The target was a peptidase S24/S26A/S26B/S26C domain-containing protein from Loktanella: MYFGPPRQFAPSDASQEEADDQEFVKVRRYDVKLSAGPGLNGDNSAPLAPVAFRAAWMTSAGLIADKCCVLGVQGDSMLPTLSDGDLVLVDERQTTLRDRGVYAFVDVTGDARIKRLERLDDQLLIRSDNPDHAIEIRKPAEANLIRLIGKVVWSGHSWR

The starting design was a 93-residue minibinder: SKVMRFRMTREQFRALLAQNDLDYDEVMDAIDDAMADFGDPGDNGPGPVLEAGGWSLIVEEKGDEFTLLLESPDDEPIKLEDVANFFRAWMAQ

Predicted starting complex, target first:
Amino acid sequence: MYFGPPRQFAPSDASQEEADDQEFVKVRRYDVKLSAGPGLNGDNSAPLAPVAFRAAWMTSAGLIADKCCVLGVQGDSMLPTLSDGDLVLVDERQTTLRDRGVYAFVDVTGDARIKRLERLDDQLLIRSDNPDHAIEIRKPAEANLIRLIGKVVWSGHSWR
Amino acid sequence: SKVMRFRMTREQFRALLAQNDLDYDEVMDAIDDAMADFGDPGDNGPGPVLEAGGWSLIVEEKGDEFTLLLESPDDEPIKLEDVANFFRAWMAQ
């Protein structure tokens, strides 16, 4: 029978203090593949562990954590703007197309997608930033079936 | 819920884990894997929230110092042993 040397860690060896919630805020994260059913705002969404953002940064960017979500980018259609595996922060308050911004939305198929959206002559243009991907054009009736999640306001690139 | 901040050196963190029969290298590898989704963390970049048993933990490493923000699911006092209990549960899932 082997007895290793006793190991001790005195409480005074580490500092501890009660923290408020001012340093970090949690933002919901969803798996877009599992959210392809009834949509991200439906009961079928599979939440992932949330993402921590510094509260000071969120405030300086004018963002409200409870009004944002984090999604993952899949595929190469938004190259070079977004790469496969990138994370995006989506501001759910921005659901009106005011520019040629990048938006997350649920398509008529139930799929969650991230694309550059533009309104032109009452049509909705769904653009991939990758020129190898064709533009998609939706007539007003078809455009009304798309559910905007919000505008992409930040992205993070992983080296993995 | 309550949040407690713990600050310790890498040596103190290693000792805490060892005292609780947790393998430091395995725990650090798991932390590094969780961080890998976030690229270069930078001062203002996002990071993972580790979760186990209704508890959540945010790890910040700066040089030889760790800052651990542990949040309980209730209003019970948070103690240093709860950090080790968290990692035990987190590593088991």

In the starting model, the binder's first strand paired with target Ser15 to Ala19, and its first helix lay against target Phe9. A long binder loop crossed target Pro50 to Arg54, Leu87 and Trp154, while the binder's sheet faced target Phe24 and Lys26. All structures were computed, and every verdict on binding is a prediction from a modeled interface rather than a measurement.

## Design 1: p.Arg5Leu

With p.Arg5Leu, the design ranked about the same as the start, which remained the running best. Leucine gave up salt bridges to target Glu17 and Glu23 but kept the backbone hydrogen bond to Glu17, suggesting that strand pairing mattered more here than charge.

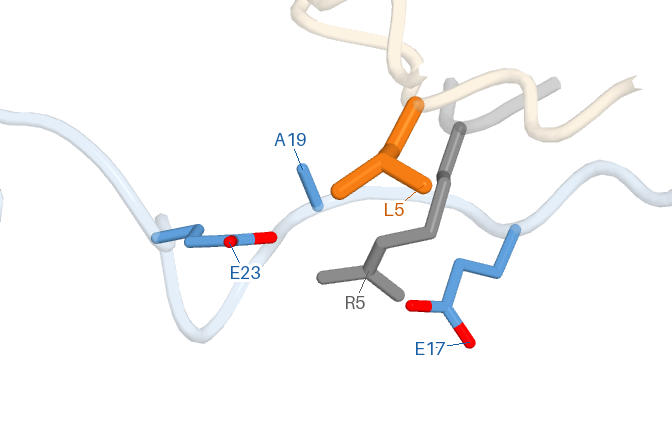
Binder p.Arg5Leu (old side chain gray, new orange) beside target Glu17, Ala19 and Glu23 (blue). Throughout, dashed lines are the polar contacts of just the one model drawn; the text counts only contacts that most of the models share.

## Design 2: p.Gly39Pro and p.Lys79Tyr

The design combining p.Gly39Pro and p.Lys79Tyr was predicted to bind more tightly and became the running best. Where glycine had only grazed the target, proline packed against target Trp154, Gly156 and His157, and may have stiffened the long loop. Binder position 79 made no stable contact before or after. Proline was thus the likelier contributor, though neither substitution was tested alone.

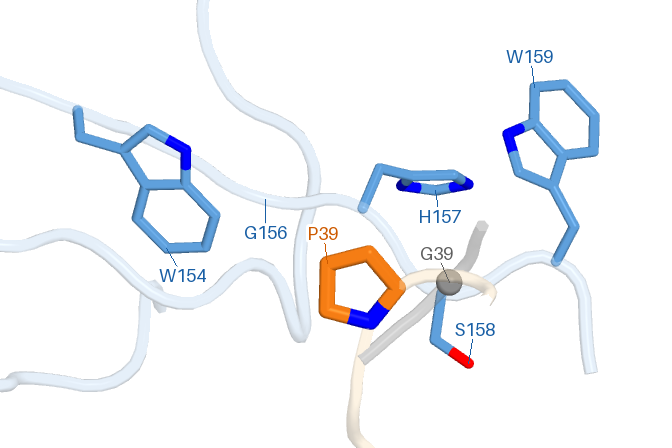
Binder p.Gly39Pro with target Trp154 and Gly156 to Trp159.

## Design 3: p.Glu51Asn

The substitution p.Glu51Asn was predicted to be harmful and was dropped. Both residues, on the second strand, only brushed target Ala49 and Pro50. Binder Gln12 lost its packing against target Asp13, but the local contacts did not explain the result.

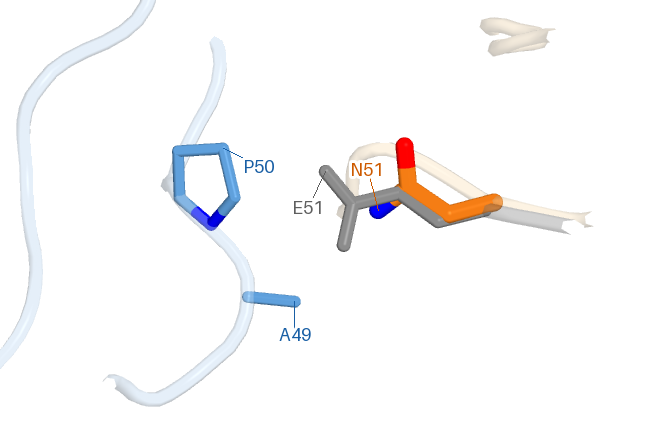
Binder p.Glu51Asn near target Ala49 and Pro50.

## Design 4: p.Val49Phe and p.Leu80Gln

Together, p.Val49Phe and p.Leu80Gln ranked far worse and were discarded. The binder could no longer be placed reliably. Its loop residue Val49 had nestled against target Lys26 and Pro50 to Ala52, and its third-helix Leu80 against target Pro11. Crowding by phenylalanine or the polarity of glutamine could have been responsible.

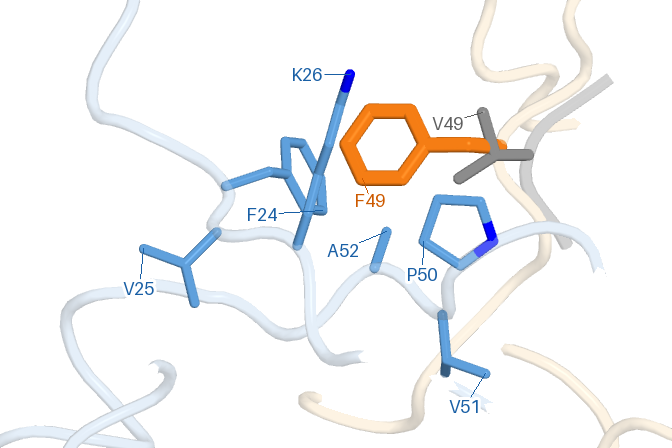
Binder p.Val49Phe with target Phe24 to Lys26 and Pro50 to Ala52.

## Design 5: p.Gln12Asn

Shortening a first-helix side chain with p.Gln12Asn was predicted to be harmless, but was not adopted. Asparagine added packing against target Phe9 and hydrogen bonds to target Arg7 and the Asp13 backbone. Contacts lost elsewhere may have offset these gains.

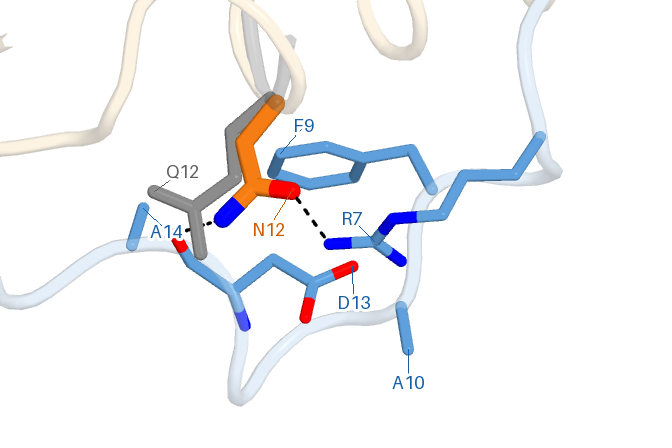
Binder p.Gln12Asn among target Arg7, Phe9 and Asp13.

## Design 6: p.Gln19Met and p.Pro39Tyr

Carrying p.Gln19Met and p.Pro39Tyr, this design was expected to be a weaker binder and was set aside. Methionine, in the first helix, added contact with target Phe9. Tyrosine reached target Trp159 but left Trp154 and Gly156, and neighboring binder Phe38 lost its backbone hydrogen bond to target Ser158. A disturbed loop was a plausible cause, though the two effects were not separated.

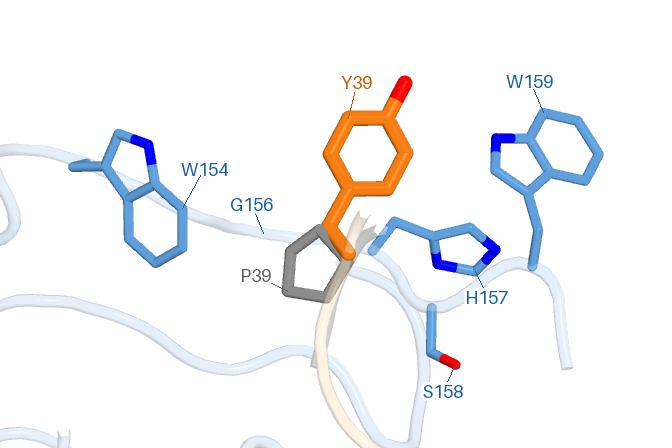
Binder p.Pro39Tyr with target Trp154 and Gly156 to Trp159.

## Design 7: p.Pro46Asp

The p.Pro46Asp design ranked far worse and was rejected. Proline had rested against target Phe53 and Trp154, whereas the variant had no dependable binding mode. A charge probably suited this aromatic patch poorly, and the loop may also have needed proline's rigidity.

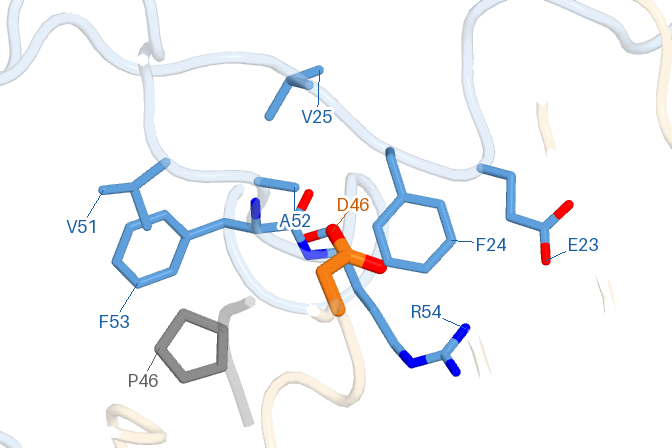
Binder p.Pro46Asp, laid onto the earlier design's pose, near target Phe24 and Val51 to Arg54.

## Design 8: p.Phe38Leu and p.Glu71Asp

With p.Phe38Leu and p.Glu71Asp, the binder was predicted to bind much more weakly, so neither was kept. Leucine only skimmed target Val51 and Leu87, which phenylalanine had covered. Aspartate, on the fourth strand, preserved the salt bridge to target Lys26. This pointed toward the missing ring without isolating it.

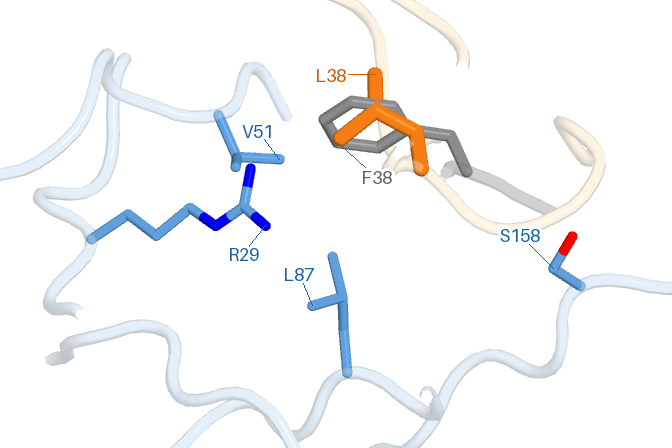
Binder p.Phe38Leu facing target Arg29, Val51, Leu87 and Ser158.

## Design 9: p.Asp37Val

The loop substitution p.Asp37Val left the ranking essentially unchanged and was not retained. Both side chains made only glancing contact with target Leu87 and Ser158, which probably explains the tolerance.

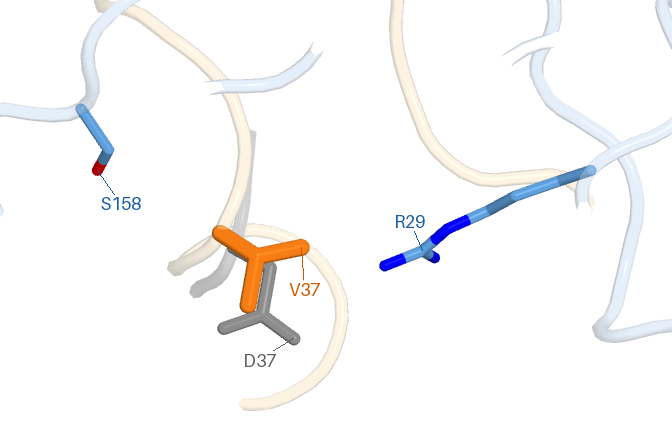
Binder p.Asp37Val near target Arg29 and Ser158.

## Design 10: p.Pro41Asp

Introducing p.Pro41Asp was predicted to be neutral, and the running best stood. Proline had grazed target Arg160, and aspartate grazed target Trp154. Adjacent binder Asp40 lost its salt bridge to target Arg160, apparently at little cost.

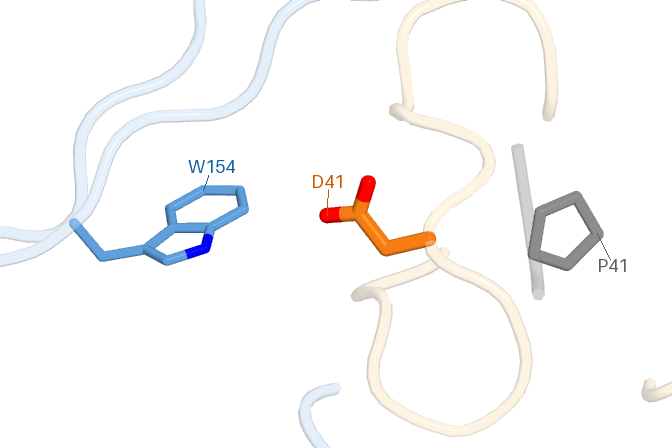
Binder p.Pro41Asp near target Trp154, with the old binder laid onto the new pose.

## Design 11: p.Val49Met

The p.Val49Met design was expected to be a much weaker binder and was dropped. Methionine gained a backbone hydrogen bond with target Pro50 but lost packing against target Val51, and binder Ser56 lost its hydrogen bond to target Lys26. Compact, branched valine probably fitted better than a longer side chain, consistent with design 4.

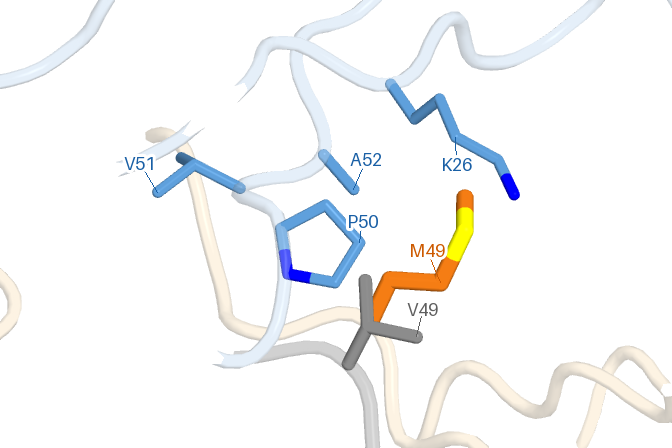
Binder p.Val49Met against target Lys26 and Pro50 to Ala52.

## Design 12: p.Phe38Met

On its own, p.Phe38Met was predicted to be very harmful and was not kept. Methionine preserved both the packing against target Val51 and Leu87 and the backbone hydrogen bond to target Ser158, so these contacts did not explain the drop. A flat, rigid ring may fit this surface better than a flexible chain.

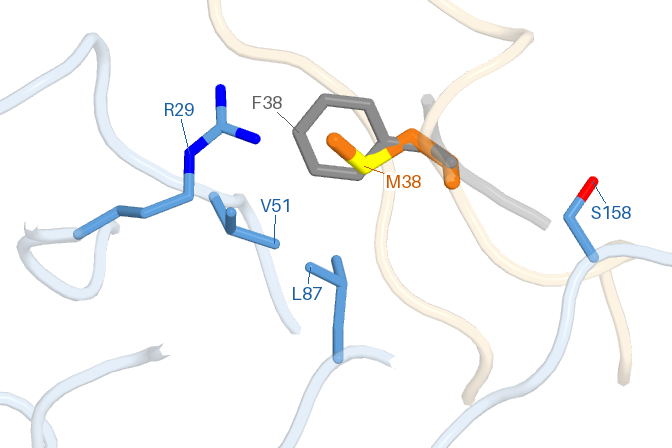
Binder p.Phe38Met with target Arg29, Val51, Leu87 and Ser158.

## Design 13: p.Gly47Trp

With p.Gly47Trp, the design was predicted to bind much more tightly and became the running best. Glycine had offered only a backbone hydrogen bond to target Ala52. Tryptophan kept it and packed against target Phe24, Ala52, Phe53 and Arg54, while binder Asn44 gained a backbone hydrogen bond with target Arg54. The broad indole ring probably buried surface that glycine had left uncovered.

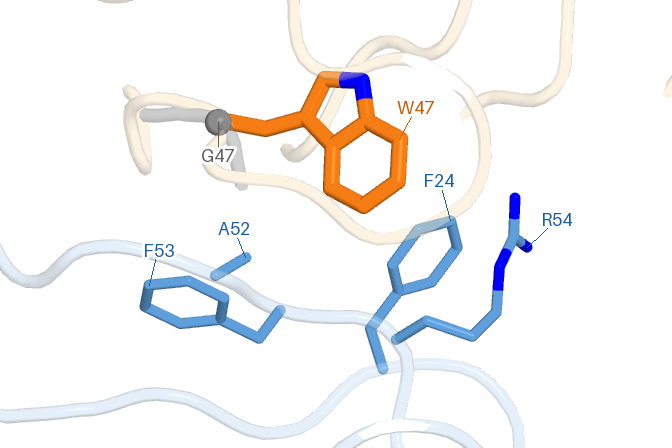
Binder p.Gly47Trp with target Phe24 and Ala52 to Arg54.

## Design 14: p.Val3Gly

The p.Val3Gly design ranked level with the new running best and was not adopted. Packing against target Ala19 disappeared while the backbone hydrogen bond to it survived, again suggesting that the first strand relied mainly on its backbone.

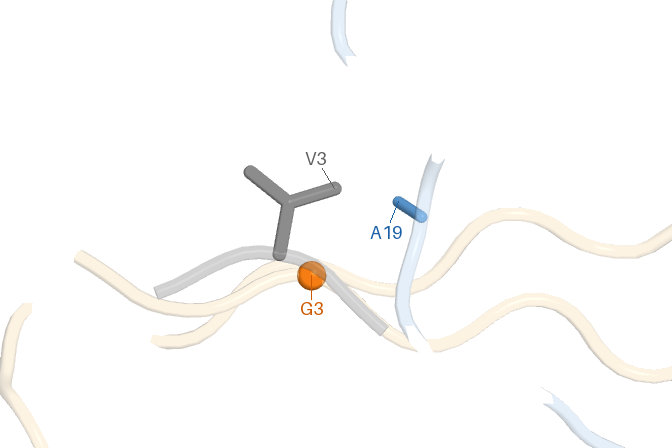
Binder p.Val3Gly beside target Ala19.

## Design 15: p.Phe38Asn

Weaker binding was predicted for p.Phe38Asn, and it was discarded. Asparagine held the backbone hydrogen bond to target Ser158 but lost the packing against target Arg29, Val51 and Leu87. A small polar amide seemed a poor replacement for the ring on this largely nonpolar patch.

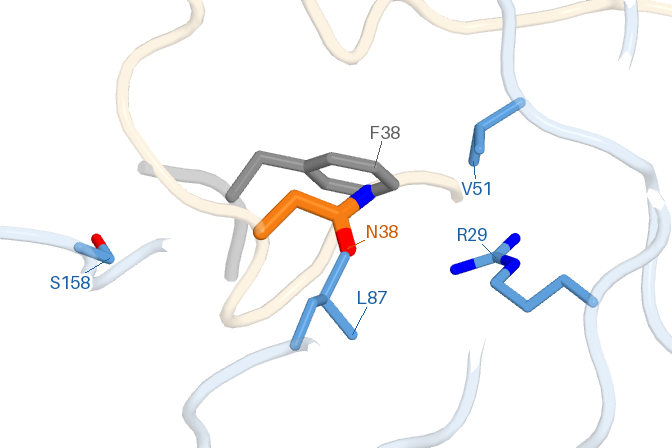
Binder p.Phe38Asn near target Arg29, Val51, Leu87 and Ser158.

## Design 16: p.Leu80Phe

In the third helix, p.Leu80Phe was predicted to make little difference and was not carried forward. Phenylalanine kept leucine's contact with target Pro11 and also reached target Phe9, without evident benefit.

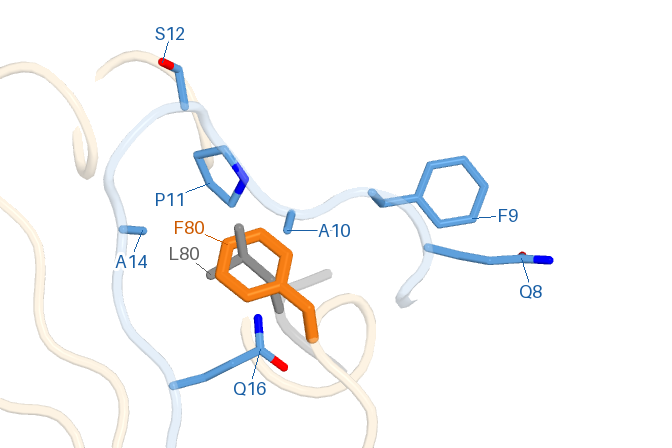
Binder p.Leu80Phe alongside target Gln8 to Ser12, Ala14 and Gln16.

## The overall best

Design 13, carrying p.Gly39Pro, p.Gly47Trp and p.Lys79Tyr, was the overall best and ranked far better than the start, with a confidently modeled interface: SKVMRFRMTREQFRALLAQNDLDYDEVMDAIDDAMADFPDPGDNGPWPVLEAGGWSLIVEEKGDEFTLLLESPDDEPIYLEDVANFFRAWMAQ

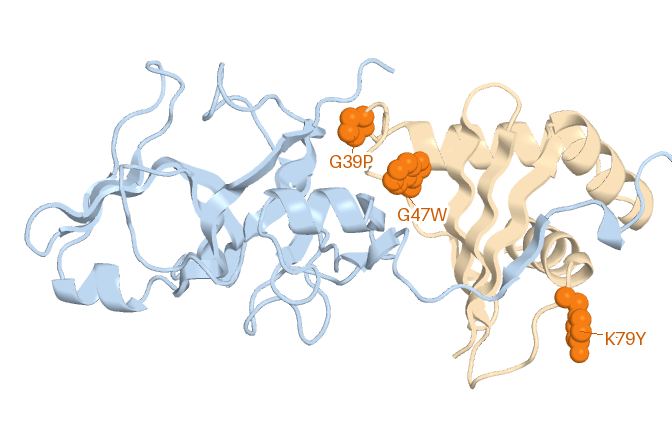
The final complex, with the target pale blue, the binder pale orange and side chains differing from the start as orange spheres.

## What this target wants

The predictions favored a binder whose long loop laid well-fitted nonpolar side chains across the target. The clearest gain was binder Trp47 over target Phe24 and Ala52 to Arg54. Also favored were aromatic binder Phe38 against target Val51 and Leu87, binder Pro46 against target Phe53 and Trp154, and compact binder Val49 between target Lys26 and Val51. Binder Pro39 probably helped near target Trp154, although it was only ever changed alongside another position.

Binder positions 3, 5, 12, 37, 41 and 80 tolerated the single substitutions tried, with the first strand keeping its backbone pairing. The predictions argued against removing the ring at binder position 38, placing aspartate at 46, enlarging Val49 or exchanging Glu51 for asparagine.